Reading a nanobody interface on a bacterial monooxygenase, one trial at a time

Target, an antibiotic biosynthesis monooxygenase from Gammaproteobacteria (possibly one domain of it): MFIVTVVFEIKPEKLQNFMTEMLLQADNSLLLEPDCHQFDVCQETDEPNRVFLYEVYSNEPAFQVHLASEHFATFSAHTHEWINEKTVNTWLRS
Binder, a 113-residue nanobody, as it starts: DVQLVESGGGLVQPGGSLRLSCAASESPIGDYIIAWYRQGPGEQRELVAVIKRIGLIEYADSVKGRFTISRDNAKNMVYLLMSNLRPEDTAVYYCNRGKREPWGQGTQVTVSS

Co-folded model of the target and the binder:
Amino acid sequence: MFIVTVVFEIKPEKLQNFMTEMLLQADNSLLLEPDCHQFDVCQETDEPNRVFLYEVYSNEPAFQVHLASEHFATFSAHTHEWINEKTVNTWLRS
Amino acid sequence: DVQLVESGGGLVQPGGSLRLSCAASESPIGDYIIAWYRQGPGEQRELVAVIKRIGLIEYADSVKGRFTISRDNAKNMVYLLMSNLRPEDTAVYYCNRGKREPWGQGTQVTVSS
């Protein structure tokens, strides 16, 4: 399994809008991408504008399909102005 | 992880109604996308209706205006209310978290005069 973790720092005034778009993107990935197996959207307990994603794909090519998808492009276009910082890490499940 | 069980199928006449139930255990159903699929004899499994976590609902064109998906978080259930049923709605119906293994046993709906 190919694991992707993302941490966002979101502008506080845009957090509610971002969370709506983020949850929609997560569900679109789960619905439309057969090789997306898990897509968790979390907020840090004391810093709700810090958003954590835990994503599970069959392999790295499956993650590239996700990055190339229309629903990901739509998400990015709607949200990029709201993001102060984005950190992405990739992992192989042992 | 969430466990999903389908129920409520049966034999019904054309024009009749049935309500299917998708019962969740182990986890709150509101934390997941839930979709209904169906598979008719000799056919591929097809998407029928979906309810997303934020409450957005989508239907296949073939069932729009006849089927209604809903969610009751207090009972940990998703429902598919099927109205004005037709013989072509005959299928095994499944609920799932977005086309993922394992599939349940499903619930049979048969529309016949």

No laboratory data enter this account: the structures and the binding effects are all computed, so every outcome is a prediction. Residues are numbered straight along each chain, not by an antibody scheme.

The site is mostly helical. Target residues Leu23, Leu24, Leu30 and Leu31 offer a greasy surface, while Asp27 and Asn28 add a negative charge and a polar group. His37 lies on a nearby strand. The starting nanobody meets the leucines with Ile33 from its first binding loop, Val50 and Ile54 from its second, and Leu47 from the framework. Lys52 and Arg53, also in the second loop, reach Asp27, and Arg53 forms a salt bridge with it. Arg100, in the third loop, contacts His37.

Each trial below is compared with the reference, the best design so far. A design replaces the reference only if it is predicted to bind more tightly.

Trial 1 changes valine 50 to phenylalanine, in the second loop. The variant is predicted to bind much more weakly, and the starting design stays the reference. Val50 rests against the target's Leu31. With phenylalanine there, the model no longer settles on a trustworthy placement, so the new contacts can't be read. A likely reason is size: phenylalanine is much bulkier than valine and may not fit.

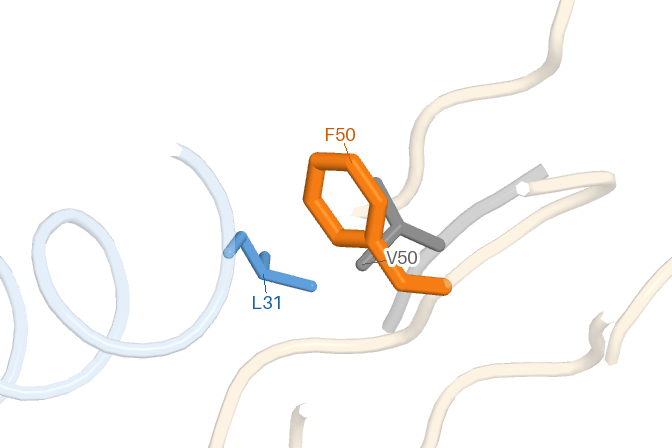
Valine 50 to phenylalanine beside the target's Leu31, with the old side chain in gray, the new one in orange and the target in blue. In every panel, a dashed line is a polar contact in that particular model; the description keeps to bonds found in a majority of the models.

Trial 2 changes isoleucine 33 to leucine, in the first loop. This one is predicted to bind more tightly, and it becomes the reference. Both side chains touch the target's Asp27, Leu30 and Leu31, and the variant even loses Arg100's contacts with His37. The contact list therefore doesn't explain the gain. Leucine and isoleucine are equally greasy and differ only in shape, so a better fit is possible but unproven.

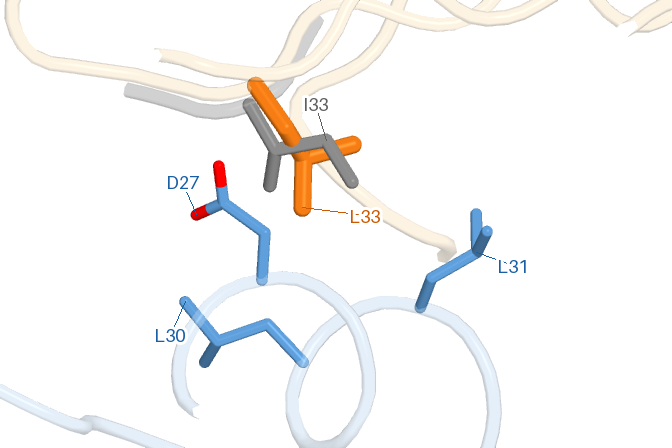
Isoleucine 33 to leucine, shown with the target's Asp27, Leu30 and Leu31.

Trial 3 changes glycine 98 to alanine, at the start of the third loop's contact region. The change is predicted to be harmless, with binding about the same, so the reference stays as it is. Gly98 only grazes the target's Leu30, whereas Ala98 rests against it. At the same time, the binder's Leu33 loses its own contact with Leu30. One small greasy contact seems to have been traded for another.

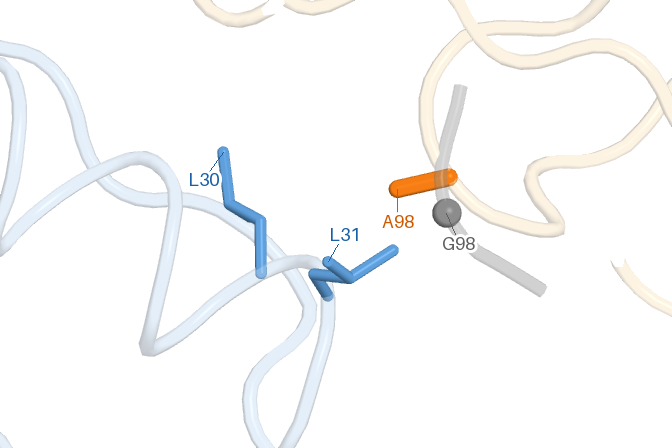
Glycine 98 to alanine, shown with the target's Leu30 and Leu31.

Trial 4 makes three changes: leucine 33 to isoleucine, isoleucine 54 to tyrosine, and arginine 100 to leucine. Together they are predicted to be very harmful, and the reference is kept. In the reference, Ile54 lies against the target's Leu23 and Leu24, while the side chain of Arg100 hydrogen-bonds to the backbone of Leu30 and Cys36. The variant has no dependable pose to compare. Leucine can't form the hydrogen bonds that arginine makes, which may contribute, but the trial can't divide the blame among the three.

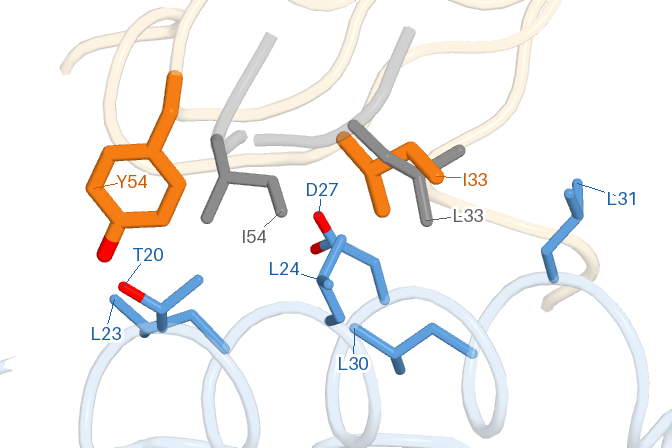
Leucine 33 to isoleucine and isoleucine 54 to tyrosine, shown with the target's Thr20, Leu23, Leu24, Asp27, Leu30 and Leu31.

Trial 5 changes glycine 30 to serine, lysine 52 to tyrosine, and glutamate 101 to serine, one in each binding loop. The trio is predicted to bind more tightly, and all three changes carry forward into a new reference. Lys52 touches Asp27 and hydrogen-bonds to Asn28. Tyr52 keeps both interactions and adds contact with Leu24 and with the body of Asn28. Tyrosine's ring can meet a greasy surface while its hydroxyl still bonds to a polar one, which probably suits this mixed patch. Positions 30 and 101 show no lasting contact before or after, so their share is unknown.

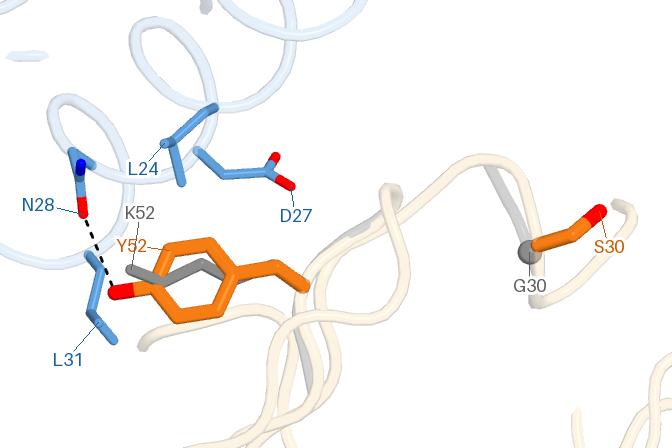
Lysine 52 to tyrosine and glycine 30 to serine, shown with the target's Leu24, Asp27, Asn28 and Leu31.

Trial 6 changes leucine 33 to phenylalanine, glutamate 58 to lysine, and arginine 100 to lysine. Again the combination is predicted to bind more tightly, and it becomes the reference with all three changes. Leu33 had been touching Asp27 and Leu31; Phe33 touches those and Leu30 as well, perhaps because its side chain is larger. Lys100 keeps the positive charge of Arg100 and its hydrogen bonds to the backbone of Leu30, Glu33 and Cys36, adds one to Pro34, and gives up contact with His37. Residue 58 doesn't touch the target in either version. The gain belongs to the set, not to any one member.

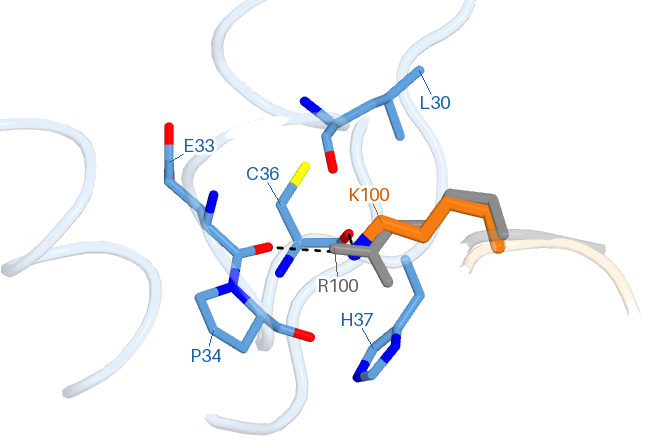
Arginine 100 to lysine, shown with the target's Leu30, Glu33, Pro34, Cys36 and His37.

Trial 7 changes alanine 35 to threonine, valine 50 to leucine, and tyrosine 52 to alanine. The result is predicted to bind much more weakly, and the reference stands. Ala35 merely brushes Leu31 and Val50 rests on it, while Tyr52 covers Leu24, Asp27 and Asn28. The variant's pose is too uncertain to read. Alanine has neither the ring nor the hydroxyl of tyrosine, a plausible part of the loss, though the other two changes may matter too.

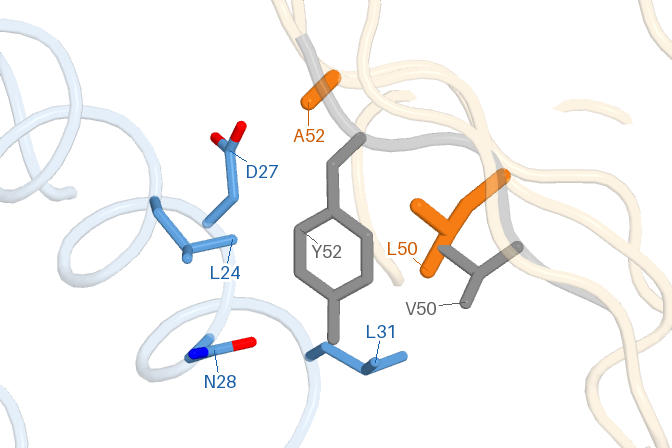
Tyrosine 52 to alanine and valine 50 to leucine, shown with the target's Leu24, Asp27, Asn28 and Leu31.

Trial 8 changes phenylalanine 33 to isoleucine, lysine 100 to arginine, and serine 101 to glutamate. Predicted binding is weaker, though not drastically so, and the reference is unchanged. Ile33 touches the same three target residues as Phe33. Arg100 regains His37 but loses its hydrogen bonds to the backbone of Glu33 and Pro34. Elsewhere, Ile54 loses Thr20 and Tyr52 gains Leu31. The lost hydrogen bonds may count against the variant, but three changes came together and their effects can't be separated.

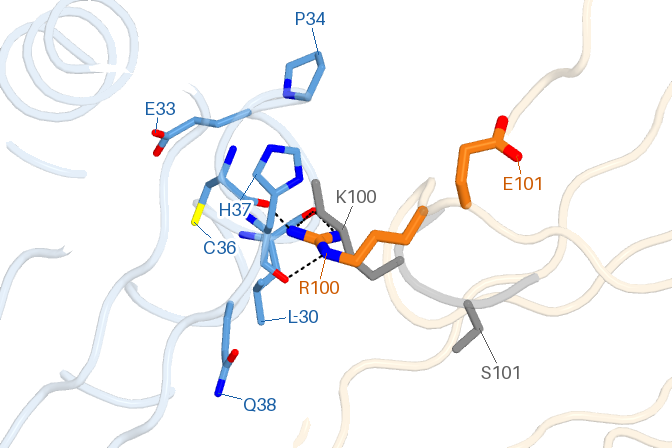
Lysine 100 to arginine and serine 101 to glutamate, shown with the target's Leu30, Glu33, Pro34, Cys36, His37 and Gln38.

Trial 9 changes phenylalanine 33 to leucine, tyrosine 52 to leucine, and leucine 56 to isoleucine. The trio is predicted to be very harmful, so nothing carries forward. Leu33 matches the contacts of Phe33. Leu52, however, keeps only Asp27, losing Leu24 and Asn28, and Ile56 just skims the Leu24 that Leu56 had rested against. Leucine lacks tyrosine's polar hydroxyl and so can't replace its bond to Asn28. The thinner contact around Leu24 and Asn28 fits the result without proving which change drives it.

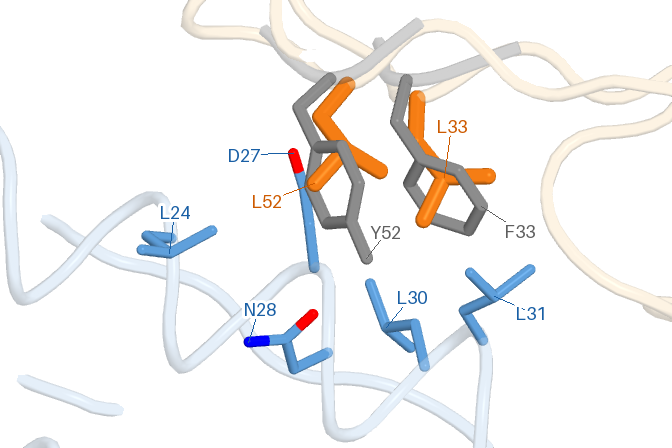
Tyrosine 52 to leucine and phenylalanine 33 to leucine, shown with the target's Leu24, Asp27, Asn28, Leu30 and Leu31.

Trial 10 changes tyrosine 52 to phenylalanine, isoleucine 57 to leucine, and lysine 58 to glutamate. As a group they are predicted to be harmless: binding is about the same, and the reference remains. Phe52 loses the hydrogen bond to Asn28 but keeps contact with Leu24, Asp27 and Asn28, and adds Leu31. This hints that the aromatic ring matters more than the hydroxyl here. Residues 57 and 58 make no lasting contact with the target in either design, but a small effect from them could be hidden in the total.

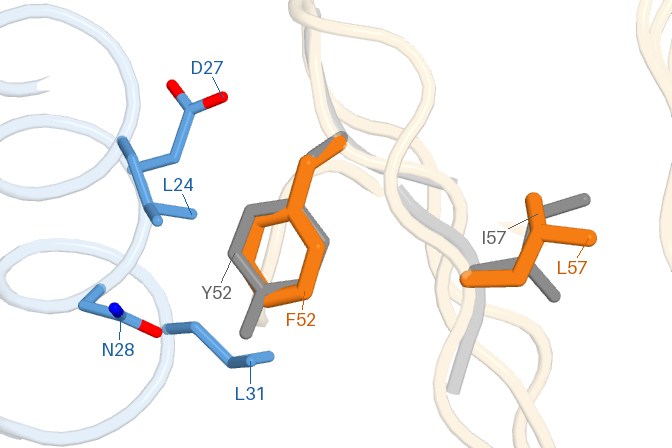
Tyrosine 52 to phenylalanine and isoleucine 57 to leucine, shown with the target's Leu24, Asp27, Asn28 and Leu31.

Trial 11 changes phenylalanine 33 to aspartate, valine 50 to isoleucine, and glycine 98 to glutamate. Much weaker binding is predicted, and the reference holds. The model gives no reliable placement for the variant. Phe33 had been touching Asp27, Leu30 and Leu31, so an aspartate there would put a negative charge near another negative charge and among leucines. That is a reasonable suspect, but the other two changes can't be cleared.

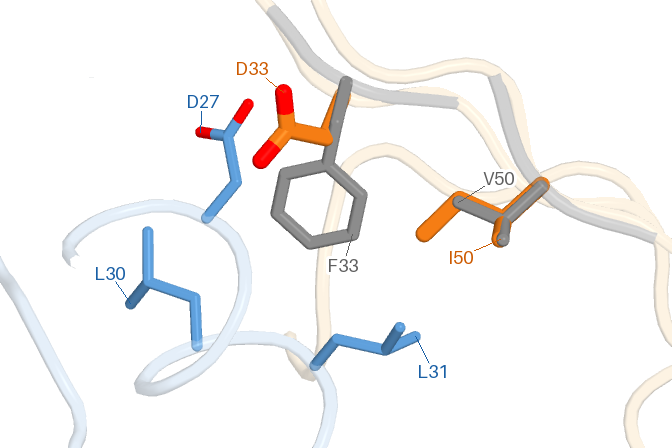
Phenylalanine 33 to aspartate and valine 50 to isoleucine, laid onto the earlier design's pose, with the target's Asp27, Leu30 and Leu31.

Trial 12 changes phenylalanine 33 to tyrosine and nothing else. It is predicted to bind more weakly, and the reference stays put. Tyr33 still touches Asp27, Leu30 and Leu31, but the third loop rearranges: Lys100 loses its contacts with Leu30 and Glu33, while the neighboring Lys99 takes up hydrogen bonds to the backbone of Leu30, Glu33 and Cys36. The added hydroxyl is polar, and may sit poorly beside the leucines.

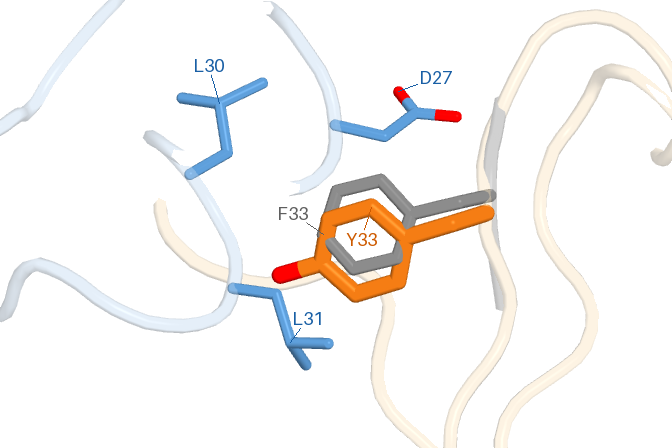
Phenylalanine 33 to tyrosine, shown with the target's Asp27, Leu30 and Leu31.

Trial 13 changes phenylalanine 33 to isoleucine, tyrosine 52 to arginine, and arginine 53 to isoleucine. These are together predicted to be very harmful, and the reference is retained. Arg53 forms a salt bridge with Asp27, and its backbone hydrogen-bonds to the same residue. Isoleucine has no charge, so the salt bridge can't survive, which probably hurts. The pose is not clear enough to show what Arg52 does instead.

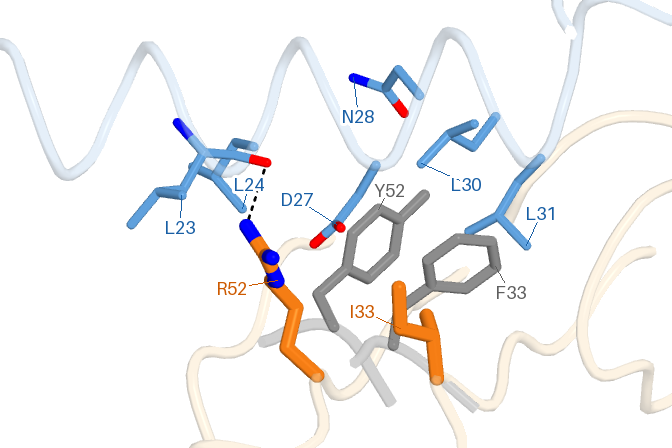
Tyrosine 52 to arginine and phenylalanine 33 to isoleucine, shown with the target's Leu23, Leu24, Asp27, Asn28, Leu30 and Leu31.

Trial 14 changes phenylalanine 33 to valine, alanine 35 to glutamine, and isoleucine 54 to leucine. Predicted binding falls sharply, and the reference is not replaced. Here the binder shifts on the target. Val33 keeps Asp27 but loses Leu30 and Leu31, Leu54 loses Leu24, and Gln35 now presses against Leu31. Leu47 lets go of Leu31, and Lys100 loses its contacts with Leu30. Valine's smaller side chain may cover too little of the leucine surface, though the shift could equally come from its companions.

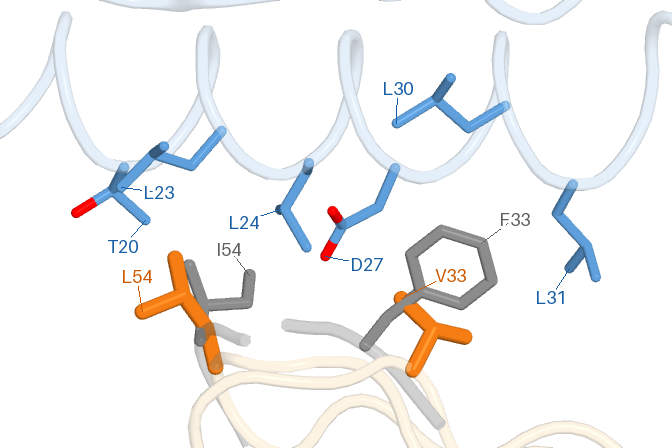
Isoleucine 54 to leucine and phenylalanine 33 to valine, shown with the target's Thr20, Leu23, Leu24, Asp27, Leu30 and Leu31.

Trial 15 changes valine 50 to alanine, arginine 53 to lysine, and isoleucine 54 to valine. The variant is predicted to bind much more weakly, leaving the reference in place. Val50 rests on Leu31, Arg53 pairs with Asp27, and Ile54 touches Thr20, Leu23 and Leu24. Lysine keeps the positive charge, so charge alone doesn't account for the drop. Alanine and valine are each smaller than what they replace, and lost greasy contact is one possibility. No firm pose is available to test it.

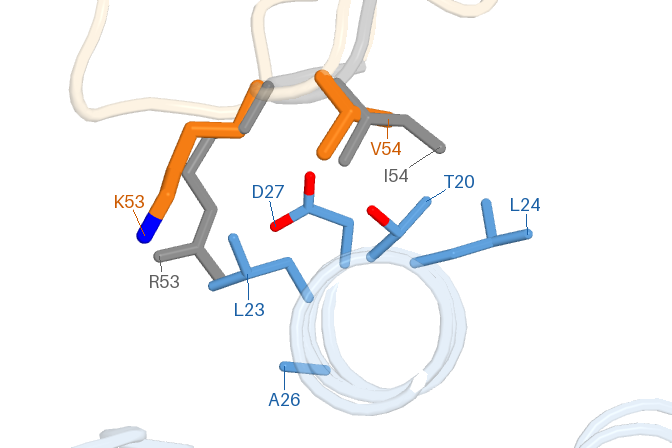
Arginine 53 to lysine and isoleucine 54 to valine, laid onto the earlier design's pose, with the target's Thr20, Leu23, Leu24, Ala26 and Asp27.

Trial 16 changes phenylalanine 33 to leucine, tyrosine 52 to asparagine, and lysine 100 to tyrosine. The set is predicted to be very harmful, and the reference is not displaced. Lys100 had been hydrogen-bonding to the backbone of Leu30, Glu33, Pro34 and Cys36; tyrosine lacks its positive charge. Asparagine, for its part, has no aromatic ring to cover Leu24. Either loss could matter, but the model's placement is too unsure to tell them apart.

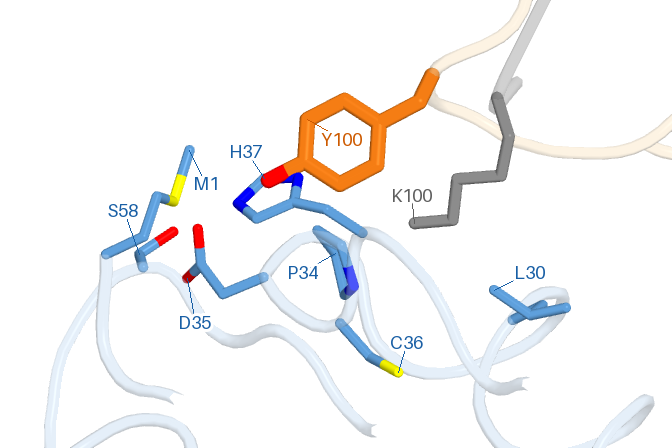
Lysine 100 to tyrosine, laid onto the earlier design's pose, with the target's Met1, Leu30, Pro34, Asp35, Cys36, His37 and Ser58.

The overall best is therefore the design from trial 6, predicted to bind much more tightly than the start. It carries Ser30, Phe33, Tyr52, Lys58, Lys100 and Ser101, and its modelled interface is confident.

Final design: DVQLVESGGGLVQPGGSLRLSCAASESPISDYFIAWYRQGPGEQRELVAVIYRIGLIKYADSVKGRFTISRDNAKNMVYLLMSNLRPEDTAVYYCNRGKKSPWGQGTQVTVSS

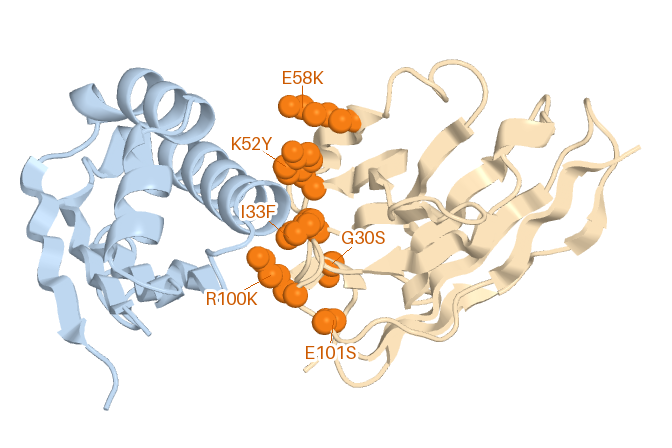
The whole final complex, with the target in pale blue, the binder in pale orange and the side chains that differ from the start as orange spheres.

What does this target want from a binder? The predictions favor a large, greasy side chain at binder position 33, against Leu30, Leu31 and the edge of Asp27. Leucine improves on isoleucine there, phenylalanine arrives with a further gain, and tyrosine alone is a step back. At position 52 they favor an aromatic ring over Leu24, Asp27 and Asn28: tyrosine and phenylalanine do about equally well, while every design with alanine, leucine, arginine or asparagine there fares much worse, always alongside other changes.

At position 100 a positive side chain that hydrogen-bonds to the backbone from Leu30 to Cys36 looks best, with lysine perhaps ahead of arginine. Arg53, paired with Asp27, is worth keeping, since both designs that replace it do badly, even the one with lysine. Val50 and Ile54 also look best left alone. Phenylalanine at 50 is harmful by itself; the other replacements at these two positions failed only in company, so the case against each is weaker. The same caution applies to Leu56 and Ala35.

The predictions advise against placing a negative charge near Asp27, swapping the ring at 52 for a non-aromatic side chain, or crowding Val50. They also show that similar contacts don't guarantee similar predicted binding, so a contact list is best treated as a guide, not a verdict.